The target is methylmalonyl-CoA/ethylmalonyl-CoA epimerase.

Target sequence: MNAEDLGFKLRHVGVAVPKLGPTTDALEALFGYKVVSGPFDDPIQKVSVNFLAKSDNDVAEIELIAPLSEDSPITAMLAKGGGAAYHLCFETSDIEQAVAHAKNSGCIIVSPPVPAVAFNGRRIAWIYTRSHQLFELVEAAI

Starting binder sequence: MRKLTMEQYEELLDNTDEVADDFFENSDDPTAEELVDFFLDNPDLFSGSSPENLSFAFRIYLASQQ

Here is the predicted structure of the unmutated complex.
């Protein structure tokens, strides 16, 4: 199994911000982005998320992630300056094989595939490479 | 997986690159659980150097809380 068999497609960059509203407004005003999905509240991760793209018909290019509450773990990350581009997300046609491929390539599997509300139950996984890069994987819609 | 406290998470945030570098150098089959164990079992290894991969520490913390 090689990467070409897994149908990887770059989907979005995730950006952690202190609040969704101000950055959403800035991206709309500066670059003509639109919220195409969201907001989604995730009480497990204690975050709120907006997905932005240039057109209503486009796959989201930017995911904004903000603390849902003051006690969110993402608040501590933001306080230390971790708010810029925090991950890239790749879609895959087979998330189980994609995770196995990442593991065989020496990545840490930070989270195995689990359903995500923001993707209508499509599963996501988190991997971390030896080159110090965090990636999100999302399974393609079937 | 061992559950990180908020204090341990903040220390991981301060040392993310060093922890990752040292862990990858000493692991053939790296897992998130082994990384958490490595971090917690080696409290004197890390100097508080400039972190670059804060989002990794955040995701490790979330994984440890499930």
């Amino acid at each position: 199994m090689n990467a070409e068999d897994l149908g990887f497609k770059l989907r979005h960059v995730g950006v952690a911000v202190p609040k969704l509203g101000p950055t959403t407004d800035a991206l709309e005003a500066l670059f003509g982005y639109k919220v195409v999905s969201g907001p989604f509240d995730d009480p497990i991760q204690k975050v709120s998320v907006n997905f932005l793209a240039k057109s209503d018909n486009d796959v989201a290019e930017i995911e904004l992630i903000a603390p849902l509450s003051e006690d969110s773990p993402i608040t501590a990350m933001l306080a230390k300056g971790g708010g810029a581009a925090y991950h890239l997300c790749f879609e895959t046609s087979d998330i189980e094989q994609a995770v196995a491929h990442a593991k065989n390539s020496g990545c840490i599997i930070v989270s195995p595939p689990v359903p995500a509300v923001a993707f209508n139950g499509r599963r996501i996984a988190w991997i971390y490479t030896r080159s110090h890069q965090l990636f999100e994987l999302v399974e393609a819609a079937i | 997986m061992r559950k990180l406290t908020m204090e341990q998470y903040e220390e991981l945030l301060d040392n993310t690159d060093e922890v990752a570098d040292d862990f990858f150098e000493n692991s053939d089959d790296p897992t998130a659980e082994e990384l958490v164990d490595f971090f917690l079992d080696n409290p004197d290894l890390f100097s508080g150097s400039s972190p670059e991969n804060l989002s990794f520490a955040f995701r490790i913390y979330l994984a440890s809380q499930q």

All structures and binding changes here are computational predictions, not measurements.

The first mutant changes L to F at position 35, in the binder's second helix, where leucine only grazes the target's I108. Built from the starting design, it is predicted to be the stronger binder and becomes the reference, the design that receives subsequent mutations. F35 packs against I108, probably because the larger ring reaches a nonpolar surface that leucine hardly covers.

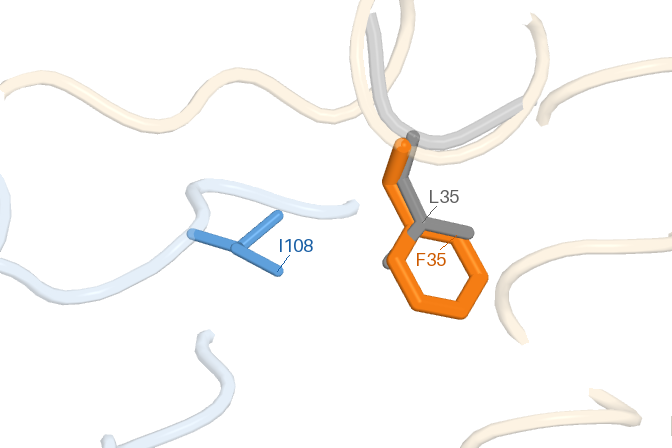
L to F at position 35 beside I108, with the old side chain gray, the new one orange and the target blue. Here and below, any dashes link polar atoms that lie close in one sampled model; the text counts only contacts that most of the models share.

Next come P to Q at loop position 30 and A to V at position 63 in the third helix. P30 rests on the target's I108 and has a backbone hydrogen bond with K103, while A63 skims V110 and S111. The mutant shows poorer predicted binding and is set aside. Q30 hydrogen-bonds to the target's backbone at K103, C107 and I109 but leaves I108, and V63 stays marginal. The new bonds may not repay the lost packing.

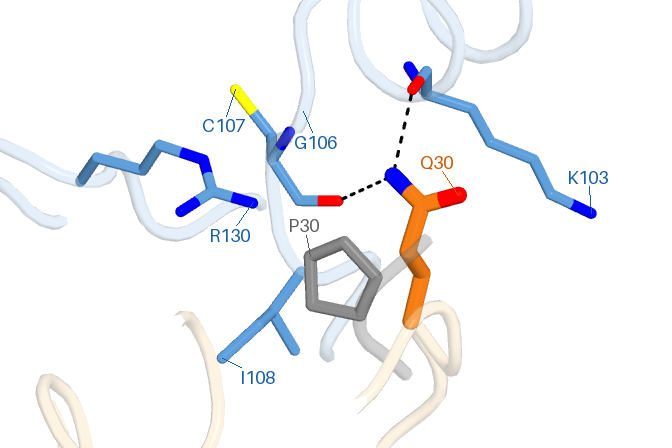
P to Q at position 30, with target residues K103, G106, C107, I108 and R130.

Another mutant combines D to E at position 29, E to V at 52 and R to E at 59. Loop residue D29 forms a salt bridge with the target's K103. In the third helix, E52 has no steady partner, while R59 hydrogen-bonds to the target's Q45 and lies against W126 and L134. The modelled interaction is greatly weakened. No reliable pose emerges, so the charge reversal at 59 is only a suspect.

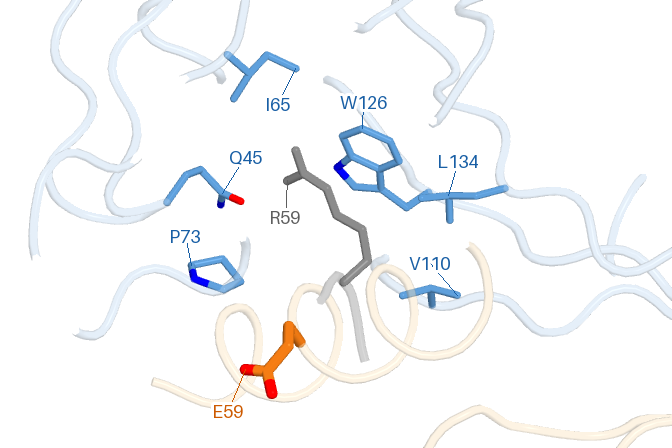
R to E at position 59, with target residues including Q45, W126 and L134.

Now take E to A at position 18, A to L at 32 and L to F at 54, one in each helix. E18 makes no lasting contact, A32 brushes the target's I108, I109 and V110, and L54 sits against M77, K80, G81 and A84. This mutant is predicted to bind more strongly than the reference and replaces it. L32 packs against I108 and V110, F54 keeps leucine's packing partners, and A18 stays free. The added packing at 32 is a plausible, though not isolated, cause.

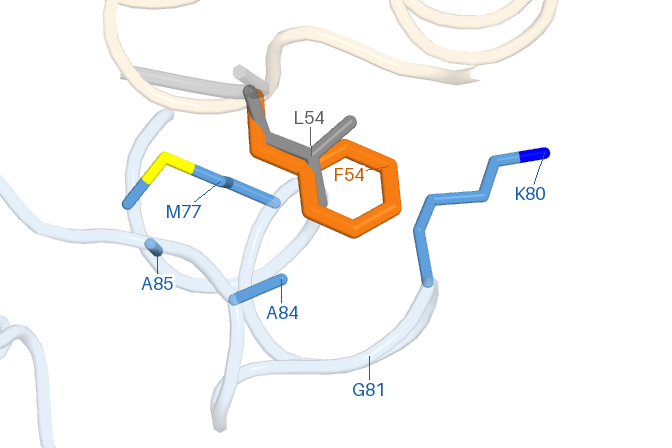
L to F at position 54, with target residues M77, K80, G81, A84 and A85.

F to E at position 24 alters a first-helix residue that touches the target's I108, Y128, T129, R130 and H132. The computed verdict is a large loss. E24 makes only a hydrogen bond to H132. A charged carboxylate apparently cannot replace a ring that covers this much surface.

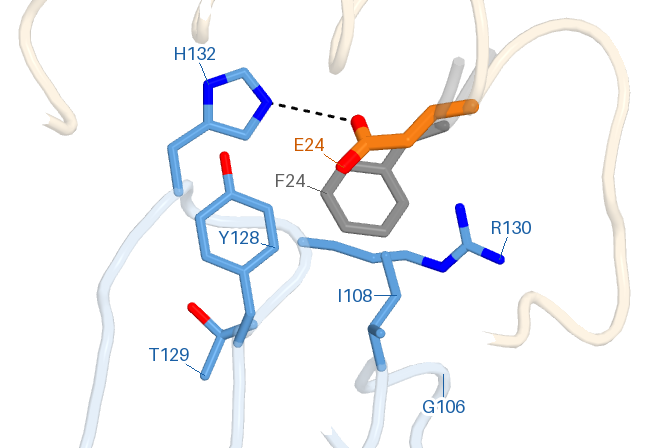
F to E at position 24, with target residues including I108, Y128, R130 and H132.

The next mutations are D to Q at position 14, S to R at 55 and F to L at 58. First-helix D14 pairs with the target's K80, while in the third helix S55 hydrogen-bonds to the backbone of Y86 and F58 covers P73, I74 and M77. Built from the reference, the mutant is predicted to be by far the weaker binder. It has no dependable pose, so a lost salt bridge, crowding at 55 and reduced packing at 58 all remain possible causes.

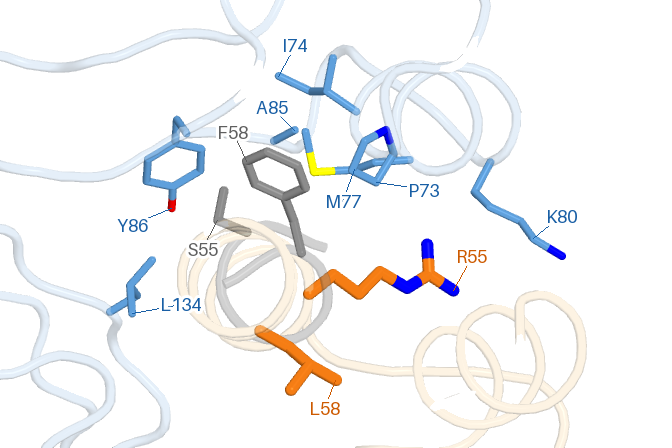
S to R at 55 and F to L at 58, overlaid on the reference pose near target residues P73, I74, M77 and Y86.

D to S at position 17 comes with F to R at 54 and S to A at 55. First-helix D17 touches the target's H132, F54 lies against M77, K80, G81 and A84, and S55 bonds to Y86. The mutant shows much poorer predicted binding and cannot be placed with confidence. A positive charge beside the target's K80 may be responsible.

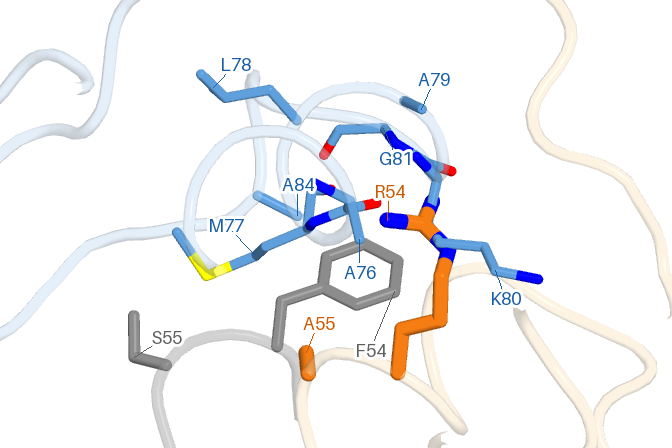
F to R at 54 and S to A at 55, overlaid on the reference pose near target residues M77, K80, G81 and A84.

Consider A at two sites: L to A at position 32 and S to A at 55. L32 contacts the target's I108 and V110, and S55 bonds to the Y86 backbone. In this mutant, the modelled interaction is weakened. Both alanines only graze the target, and the binder's A20 loses contact with the target's Y128, suggesting that contacts are surrendered with little in return.

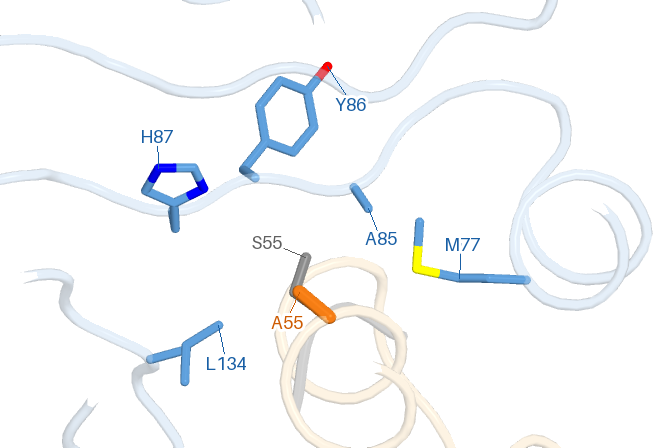
S to A at position 55, with target residues M77, A85, Y86, H87 and L134.

L to A at position 32 now joins N to S at 53 and R to A at 59. L32 meets the target's I108 and V110, third-helix N53 bonds to the H132 backbone, and R59 engages Q45, W126 and L134. This mutant is expected to bind far more weakly than the reference. S53 still bonds to H132, but A32 scarcely reaches the target and A59 retains only L134. Shortening those two side chains is the likely cost.

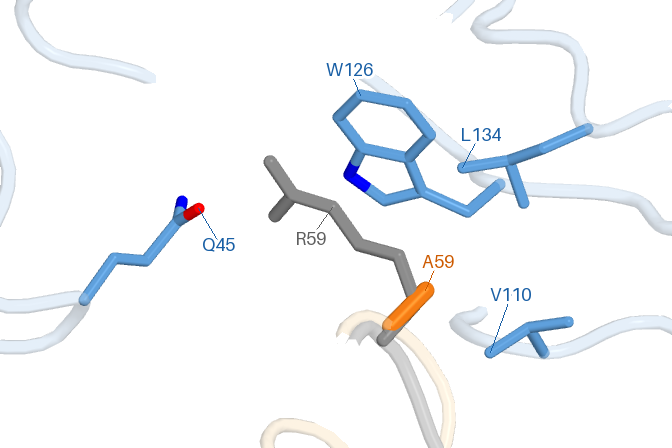
R to A at position 59, with target residues Q45, V110, W126 and L134.

In the first helix, D to E at position 14 accompanies A to L at 20. D14 pairs with the target's K80, and A20 nestles against Y128 and H132. The prediction is a large loss, with no trustworthy pose. Since glutamate preserves the charge, crowding by leucine seems the likelier cause, though the two are not tested separately.

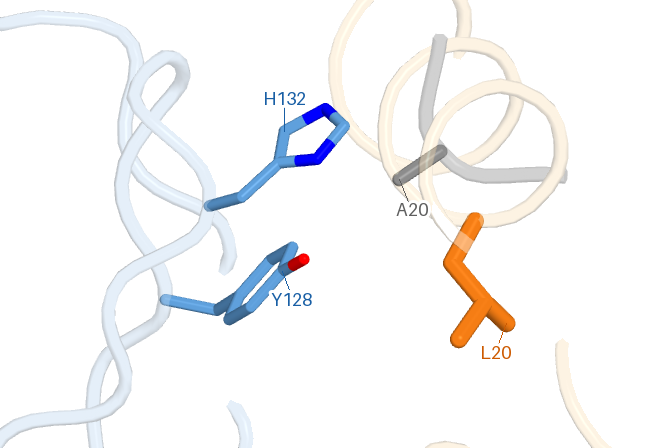
A to L at position 20, overlaid on the reference pose beside target residues Y128 and H132.

L to A at position 32 is then made alone, at the leucine that covers the target's I108 and V110. Derived from the reference, this mutant is predicted to be much the weaker binder. A32 makes only glancing contact, and the binder's A20 leaves the target's Y128, although its I60 gains V110. Leucine therefore matters in this background, probably through its packing. Notice that the loss is milder when S to A at 55 is also present.

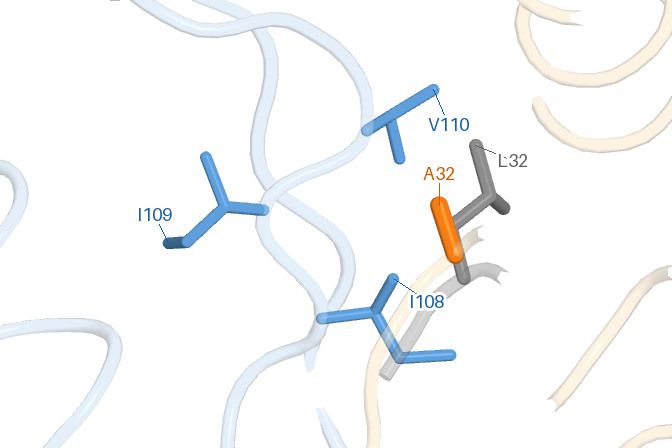
L to A at position 32, with target residues I108, I109 and V110.

The following mutant has T to V at position 16 and F to K at 54. First-helix T16 has no consistent partner, whereas F54 rests on the target's M77, K80, G81 and A84. It shows far poorer computed binding, and its pose is uncertain. As with arginine, a positive side chain at 54 may be repelled by the target's K80.

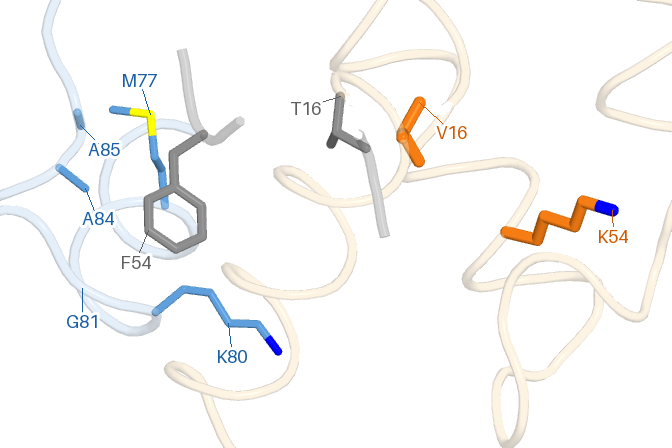
F to K at 54 and T to V at 16, overlaid on the reference pose with target residues including M77, K80 and A84.

N to S at position 53 is paired with R to I at 59. N53 bonds to the target's H132 backbone, and R59 reaches Q45 while lying on W126 and L134. The predicted interaction is sharply weakened. S53 bonds to Y128 instead, and I59 packs against V110, W126 and L134 without bonding to Q45. Nonpolar contact may not substitute for arginine's polar tip, although serine could share the blame.

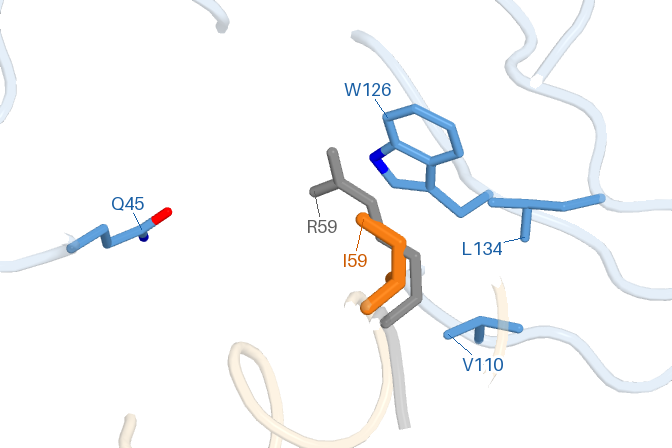
R to I at position 59, with target residues Q45, V110, W126 and L134.

Next are E to W at position 10 and R to L at 59. First-helix E10 skims the target's A76 and K80, and R59 holds Q45, W126 and L134. This mutant is modelled as a weaker binder than the reference. W10 settles onto A76 and K80, and L59 keeps W126 and L134, but the Q45 bond disappears. This again suggests that packing is only part of arginine's contribution.

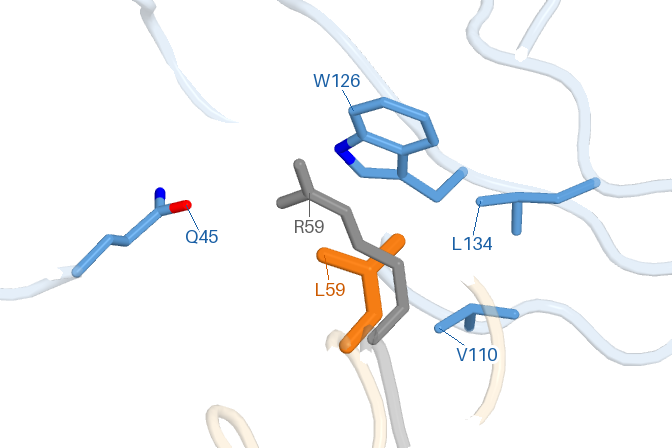
R to L at position 59, with target residues Q45, V110, W126 and L134.

D to L at position 21 comes with F to L at 54. First-helix D21 hydrogen-bonds to and touches the target's H132, while F54 contacts M77, K80, G81 and A84. The computed verdict is a gain, and this mutant becomes the reference. L21 lies against H132 without the hydrogen bond, and L54 meets M77, K80 and A85. Avoiding a partly buried charge at 21 may help, but neither mutation can be credited alone.

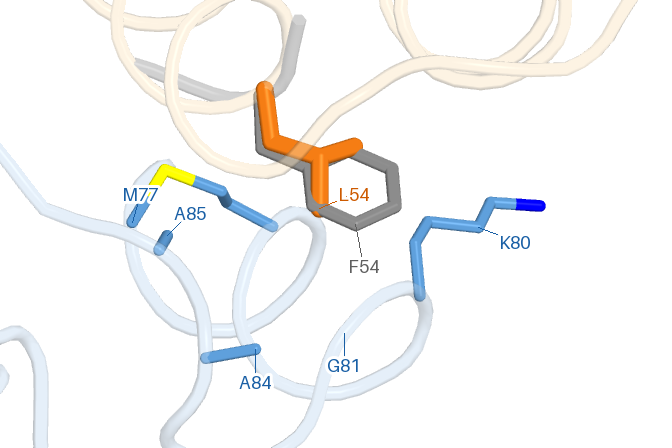
F to L at position 54, with target residues M77, K80, G81, A84 and A85.

L to A at position 32 and S to A at 55 are combined again, with L32 still on the target's I108 and V110 and S55 bonded to the Y86 backbone. Built from the new reference, the mutant is predicted to be the stronger binder and is kept. A32 again hardly makes contact, but A55 now packs against Y86, and the binder's I60 gains V110. The same pair scores poorly in the previous background, so the changes at 21 and 54 may let the helices seat differently. The contacts do not fully explain the reversal.

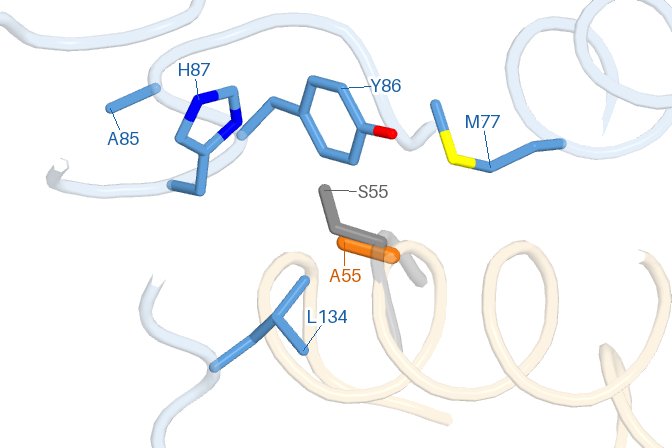
S to A at position 55, with target residues M77, A85, Y86, H87 and L134.

This last mutant is the best overall and is predicted to bind far better than the start, with a confidently modelled interface. It carries D to L at position 21, L to F at 35 and S to A at 55, while positions 32 and 54 are back to their starting residues.

Final binder sequence: MRKLTMEQYEELLDNTDAVALDFFENSDDPTAEEFVDFFLDNPDLFSGSSPENLAFAFRIYLASQQ

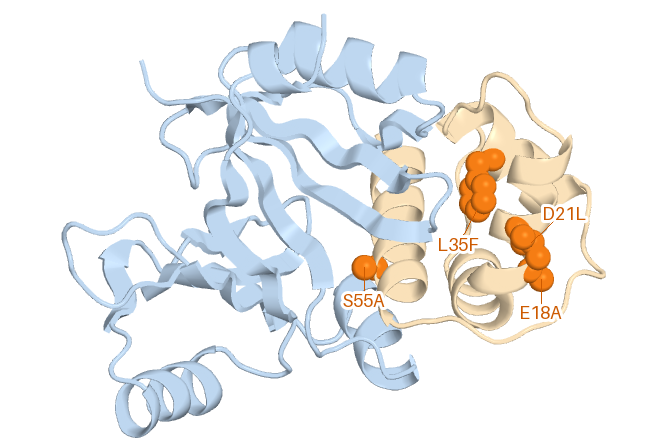
The whole final complex, with the target pale blue, the binder pale orange and side chains that differ from the start as orange spheres.

The predictions favor a binder that covers the target's I108, V110 and Y128 with nonpolar side chains. The clearest evidence is for aromatic rings at binder positions 24 and 35, accompanied in the model by F23, P30, F56 and I60. A second patch, around the target's P73, M77 and K80, is covered by the binder's Y9, L13, L54 and F58. The favored designs have leucine or phenylalanine at 54 and small residues at 20 and 55, and the best has leucine at 21. They also keep arginine at 59, which both packs and hydrogen-bonds, and aspartates at 14 and 29 facing the target's K80 and K103.

The predictions disfavor glutamate at 24 and, on the less direct evidence of combined mutations, positive charge at 54, bulk at 20 or 55, and replacing P30 or R59. Whether leucine or alanine suits position 32 appears to depend on the rest of the binder, so it is best judged together with positions 21, 54 and 55.